Client: What surface of the target does this minibinder cover?

Consultant: A patch of helices and loops, rich in charged side chains, on a helix-turn-helix transcriptional regulator from Parasphingorhabdus sp. All structures and outcomes here are computed, not measured, so real binding may differ.

Client: The target sequence is: MDIRLKLASNTRYYRERLGLSQEAIAVKIGADRAYVSLIERGKQNMTLVRLAELADALGVDATDLIATPQKPEQD

The 94-residue starting binder is: MTREEAVERLAEVLGRFLPESNPSFQRNVAFLRRSLELEAGAEGEELMEVIEEVLPDMAQDIGYEAKELGIDIEAFKRALAERFGLSEEFLRSN

This is the structural model for those sequences.
């Protein structure tokens, strides 16, 4: 699985677990909401610094964001 | 369909639920416009693919605010899917 797809799935999973909108995460990391949407759709490359900022906003370690996703989003 | 038409369709649907002066109305119109700009070059079929990916994200975000906004989120999702010609899977995804 492409690492961007892992990042996408994990980001959405942890964000939803916290009950946070994409807008709320965007505010926390100082980014455009469209940027968060791109991340969660597997379309964004990011720097290690951005990865760390995203992990901090989600309350997890950066390694959790690039790990094998726990569960696919199916609603 | 063009980017401008997609934004106009969204504004029409949002307008059934929120006044244009509402910050959530403005943020969601801007979100769609920005998302389509970031994936520049999309037209017709490619544009619809982007729209199909982005609208569920928008609907979820609005869903977090739905009680505060006084929005029936399921009615909003149906109106959105109908106006964009999306499948019933869109409704189930959110």

Call the best design so far the parent. Is predicted binding preserved, improved, or reduced following the binder edit p.Met58Leu?

Consultant: Improved in the prediction, so the edit stays. Both side chains, in helix 3, only graze target Arg33, so contacts don't explain the gain.

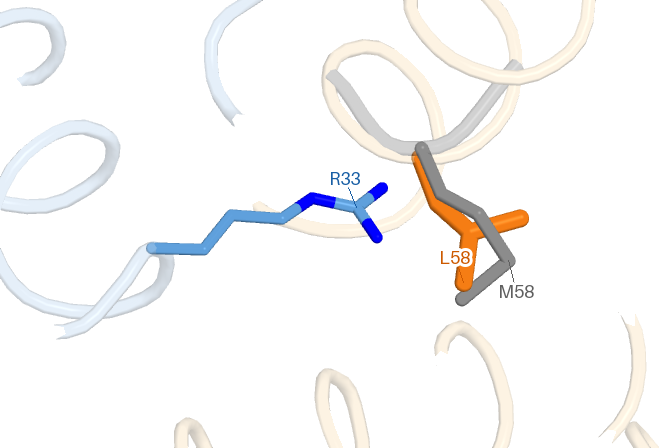
The p.Met58Leu edit near target Arg33, with the old side chain gray, the new one orange and target residues blue. Dashes in these pictures mark polar contacts in a single prediction; the description keeps to bonds found in a majority of the models.

Client: Hypothetically, would p.Glu53Asn make binding worse or better?

Consultant: Worse, as modelled. Glu53 in helix 3 forms salt bridges with target Arg41 and Lys43. The shorter, neutral asparagine hardly reaches Arg41, suggesting that this basic patch favors an acid.

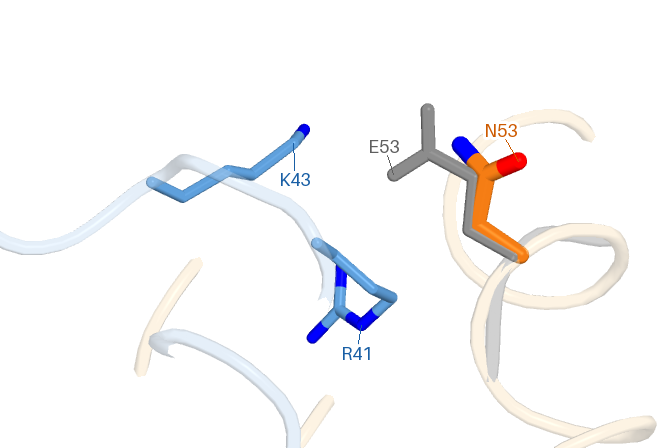
The p.Glu53Asn edit beside target Arg41 and Lys43.

Client: Does the design with p.Glu39Asn, p.Glu53Arg and p.Tyr64Met retain less affinity than the parent?

Consultant: Yes, far less is predicted, and it cannot be placed reliably. In the parent, loop residue Glu39 joins Glu53 in pairing with target Arg41 and Lys43, while Tyr64 in helix 3 covers target Gly19, Leu20 and Ser21. Removing both acids and adding a positive charge plausibly hurts, but no edit is isolated.

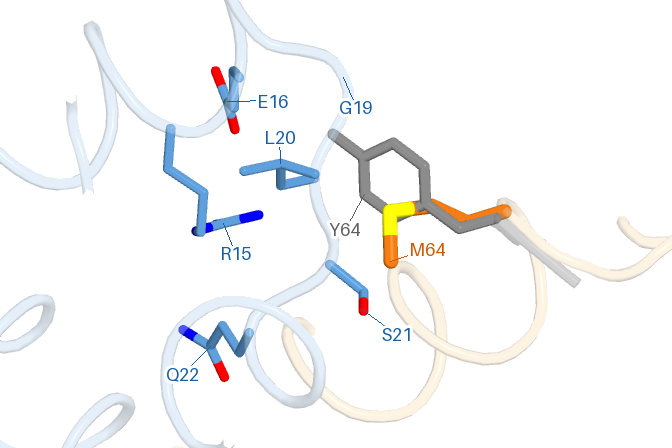
The p.Tyr64Met edit, overlaid on the parent's pose, near target Gly19, Leu20 and Ser21.

Client: Is binding preserved, improved, or reduced following p.Phe84Leu?

Consultant: Predicted binding improves, making this the parent. Neither side chain at this helix 4 position contacts the target consistently, so any benefit is presumably indirect.

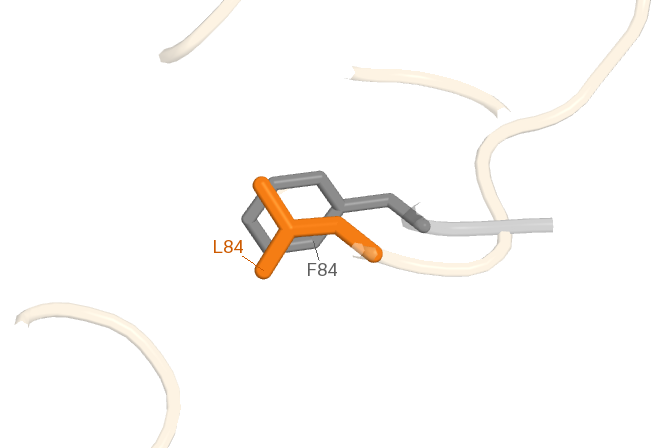
The p.Phe84Leu edit, with no target residue close enough to draw.

Client: Would p.Asn22His, p.Gln60Asp and p.Asp61Gln together make binding worse or better?

Consultant: Far worse, by prediction. In helix 3, Gln60 hydrogen-bonds to target Arg15 and Glu16, whereas Asp60 finds no lasting partner here. Gln61 gives up the salt bridge to target Arg33 and adds a hydrogen bond to target Ser21. Binder loop position 22 has no stable contact either way. Elsewhere, binder Arg27 pairs with target Glu23, but binder Glu65 also approaches that acid, possibly repelling it.

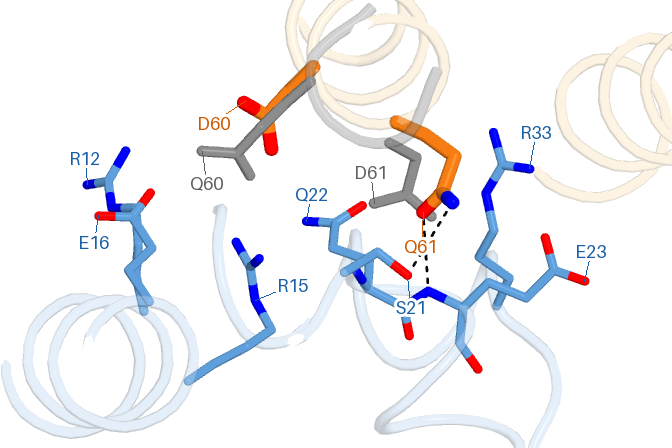
The p.Asp61Gln and p.Gln60Asp edits near target Arg15, Glu16, Ser21 and Arg33.

Client: Does the design with p.Pro56Ala, p.Gln60Asp and p.Asp61Gln retain less affinity than the parent?

Consultant: No, it is predicted to hold more, and all three edits carry forward. Asp60 now forms a salt bridge with target Arg15, despite nearby Glu16. Gln61 again hydrogen-bonds to target Ser21 and the backbone of Gln22 and Glu23, and binder Tyr64 gains a bond to target Leu20's backbone.

Position 56 makes no regular contact, but removing proline may relax helix 3. This design also lacks p.Asn22His, so alanine cannot take sole credit for the reversal.

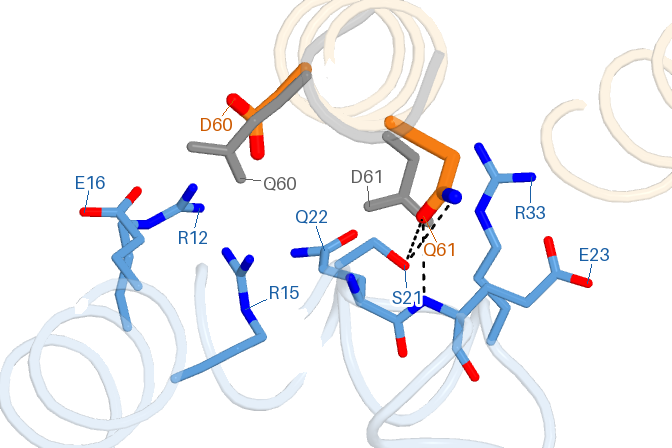
The p.Asp61Gln and p.Gln60Asp edits near target Arg15, Ser21, Gln22 and Glu23.

Client: Is binding preserved, improved, or reduced following p.Arg16Gln, p.Leu58Ile and p.Gln61Asp?

Consultant: Greatly reduced, as computed. Asp61 regains the salt bridge to target Arg33 but loses glutamine's hydrogen bonds, perhaps a poor trade. Position 16 in helix 1 stays out of the interface, and Ile58 still just brushes target Arg33, though isoleucine's branching suits helices less well than leucine's.

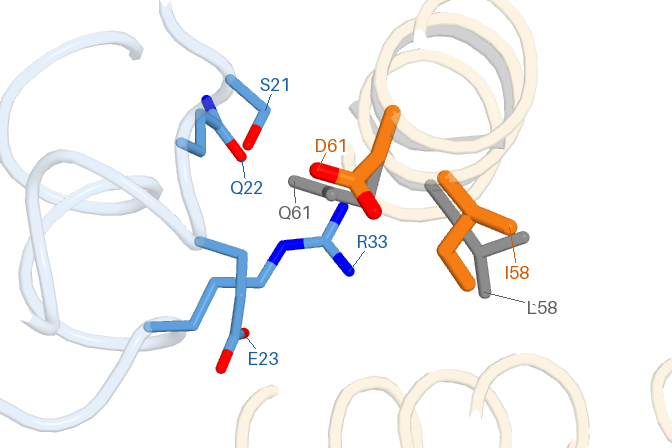
The p.Gln61Asp and p.Leu58Ile edits near target Ser21, Gln22, Glu23 and Arg33.

Client: Hypothetically, would p.Glu74Arg make binding worse or better?

Consultant: Neither: predicted binding is about the same, and the parent stays. This helix 4 position has no persistent target partner, which may be why it tolerates a charge reversal.

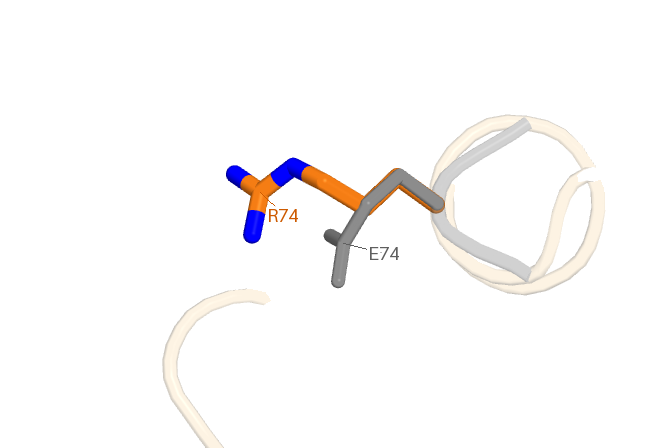
The p.Glu74Arg edit, with no target residue within drawing range.

Client: Does the p.Glu65Tyr design retain less affinity than the parent?

Consultant: Yes, much less is expected. Neither residue at this helix 3 position engages the target steadily, but binder Gln61 loses its hydrogen bonds to target Ser21 and the Glu23 backbone. The bulky ring may disturb that neighbor, one helical turn away.

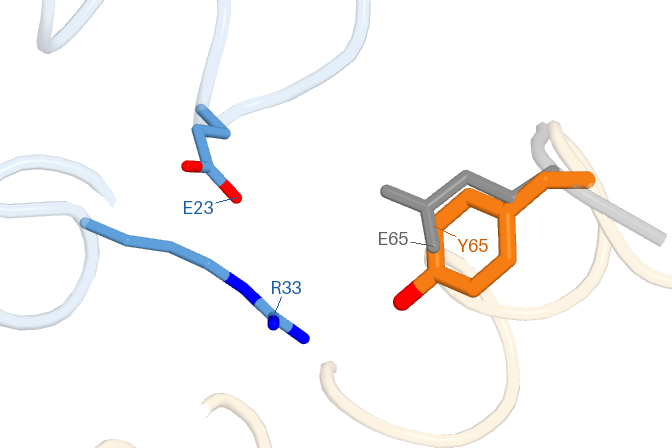
The p.Glu65Tyr edit with target Glu23 and Arg33.

Client: Is binding preserved, improved, or reduced following p.Arg34Lys, p.Glu39Val and p.Glu65Lys?

Consultant: Sharply reduced in the prediction, with no trustworthy bound arrangement. The parent's Arg34, in helix 2, pairs with target Asp32 and rests against target Ala34. Lysine keeps that charge, but valine cannot reproduce Glu39's salt bridges, and position 65 may again act indirectly. Their effects cannot be separated.

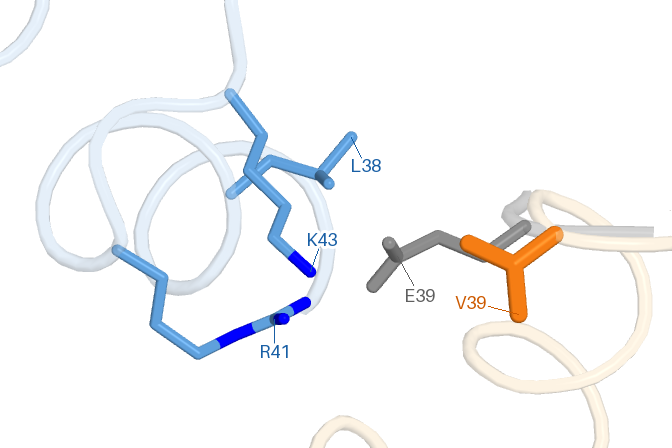
The p.Glu39Val edit, overlaid on the parent's pose, near target Leu38, Arg41 and Lys43.

Client: Would p.Phe31Asp, p.Glu39Tyr and p.Leu47Asp make binding worse or better?

Consultant: Much worse, as modelled. Phe31 in helix 2 lies against target Arg33, Ala34 and Ser37, and aspartate trades that packing for a salt bridge to Arg33. Tyr39 touches target Leu38, Arg41 and Lys43 but offers no charge. Position 47 lies outside the interface, where an acid might unsettle helix 3. Any of these could contribute.

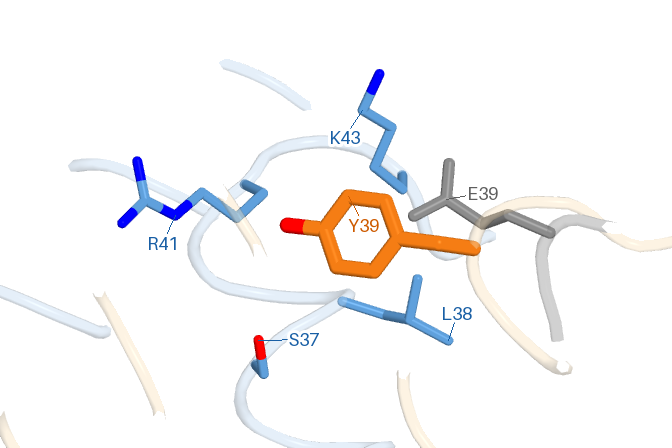
The p.Glu39Tyr edit near target Ser37, Leu38, Arg41 and Lys43.

Client: Does the p.Asn28Tyr design retain less affinity than the parent?

Consultant: Yes, its predicted affinity is far lower. Asn28 in helix 2 hydrogen-bonds to target Arg33. Tyrosine keeps no contact, and binder Gln61 also loses its bond to target Gln22's backbone. A compact amide seems to fit where a large ring doesn't.

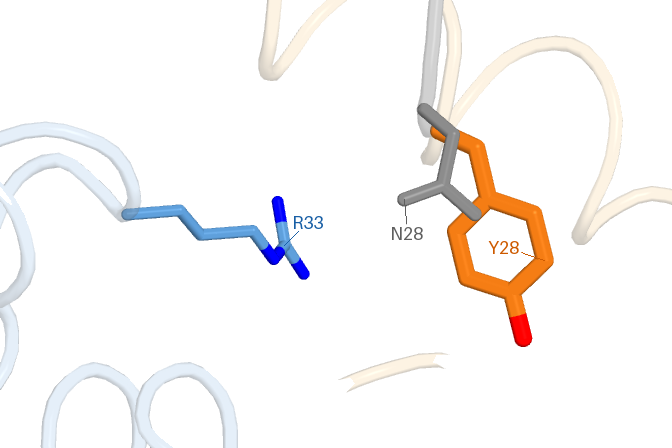
The p.Asn28Tyr edit beside target Arg33.

Client: Is binding preserved, improved, or reduced following p.Asn28Ser, p.Leu58Ile and p.Gln61Asp?

Consultant: Predicted binding is greatly reduced. Serine, perhaps too short, also loses the bond to target Arg33, which Ile58 only skims. Asp61 pairs with that arginine and keeps the backbone hydrogen bonds this time, but not the one to target Ser21. Those backbone bonds alone appear insufficient.

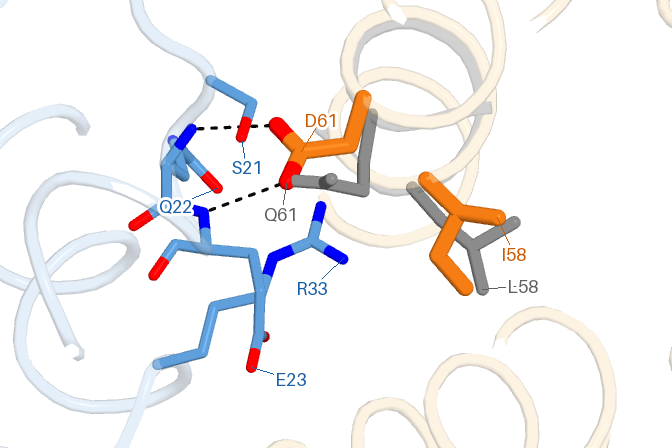
The p.Gln61Asp and p.Leu58Ile edits with target Ser21, Gln22, Glu23 and Arg33.

Client: Hypothetically, would p.Arg34Pro make binding worse or better?

Consultant: Far worse, by prediction. The salt bridge to target Asp32 and the packing against target Ala34 both disappear. Proline also lacks a backbone amide hydrogen and may distort helix 2.

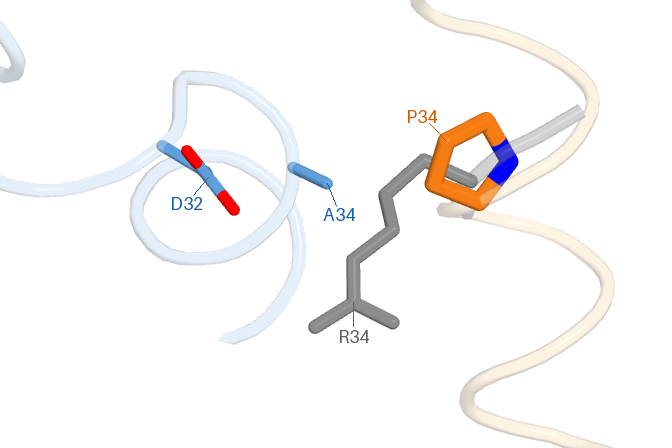
The p.Arg34Pro edit beside target Asp32 and Ala34.

Client: Does the design with p.Asn28Phe, p.Leu58Ile and p.Tyr64Phe retain less affinity than the parent?

Consultant: Yes, far less, as computed. Phe28 loses the hydrogen bond to target Arg33. Phe64 still covers the target loop but, lacking a hydroxyl, drops the bond to its Leu20 backbone. Ile58 remains marginal to the interface and has only appeared alongside other edits, so its share is unclear.

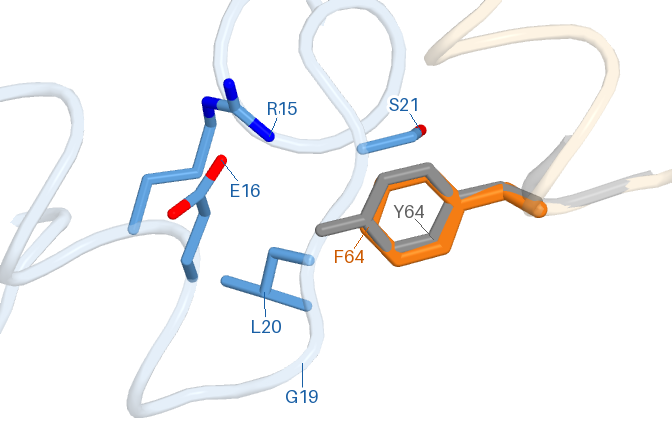
The p.Tyr64Phe edit near target Gly19, Leu20 and Ser21.

Client: Is binding preserved, improved, or reduced following p.Arg27Lys, p.Glu53Val and p.Asp60Ser?

Consultant: Severely reduced in the prediction, with placement too uncertain to read new contacts. The parent's Arg27, in helix 2, pairs with target Glu23, as lysine still might. Valine and serine, however, remove acids facing target Arg41, Lys43 and Arg15, a plausible cause.

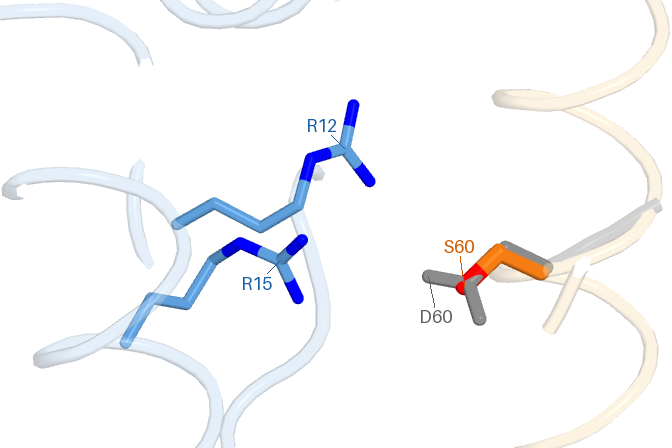
The p.Asp60Ser edit, overlaid on the parent's pose, near target Arg12 and Arg15.

Client: Would p.Tyr64Ile make binding worse or better?

Consultant: Much worse, as modelled. Isoleucine touches only target Ser21, losing the packing against Gly19 and Leu20 and the backbone hydrogen bond. That loop seems to suit a broad ring with a polar tip.

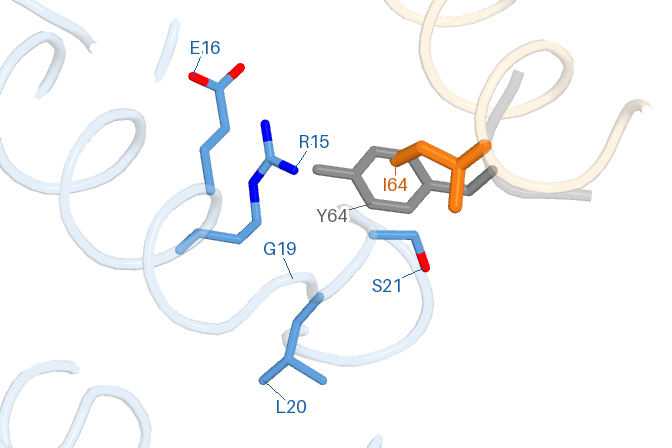
The p.Tyr64Ile edit near target Gly19, Leu20 and Ser21.

Client: Which design is best overall?

Consultant: The one carrying p.Pro56Ala, p.Met58Leu, p.Gln60Asp, p.Asp61Gln and p.Phe84Leu. It is predicted to bind far better than the start, with a confidently modelled interface.

Its sequence is: MTREEAVERLAEVLGRFLPESNPSFQRNVAFLRRSLELEAGAEGEELMEVIEEVLADLADQIGYEAKELGIDIEAFKRALAERLGLSEEFLRSN

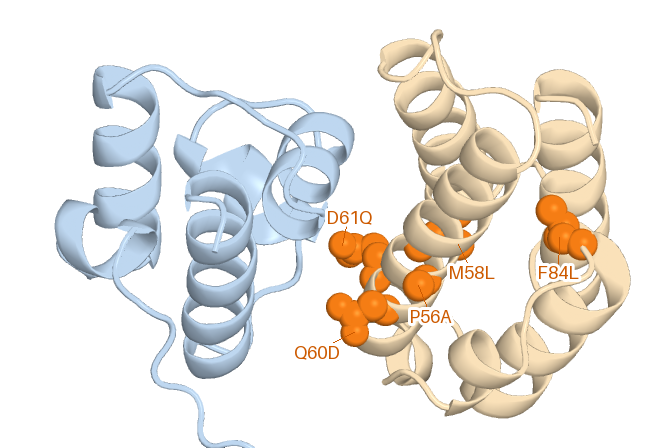
The final complex, with the target pale blue, the binder pale orange and side chains that differ from the start as orange spheres.

Client: What does this target want from a binder?

Consultant: The predictions favor matched charges: binder Glu39 and Glu53 facing target Arg41 and Lys43, binder Asp57 and Asp60 facing target Arg12 and Arg15, and binder Arg27 and Arg34 facing target Glu23 and Asp32. The best design also sets hydrophobic Phe31 and Leu38 against target Ala34, with amides at 28 and 61 for hydrogen bonds and tyrosine at 64 over the target loop. Single edits support binder positions 28, 34, 53 and 64, while the others rest on contacts or combined edits.

Beyond the main contacts, the predictions favor leucine at 58 and 84. They argue against removing the interface acids, putting rings at 28 or tyrosine at 65, placing proline at 34, or giving up the ring at 64.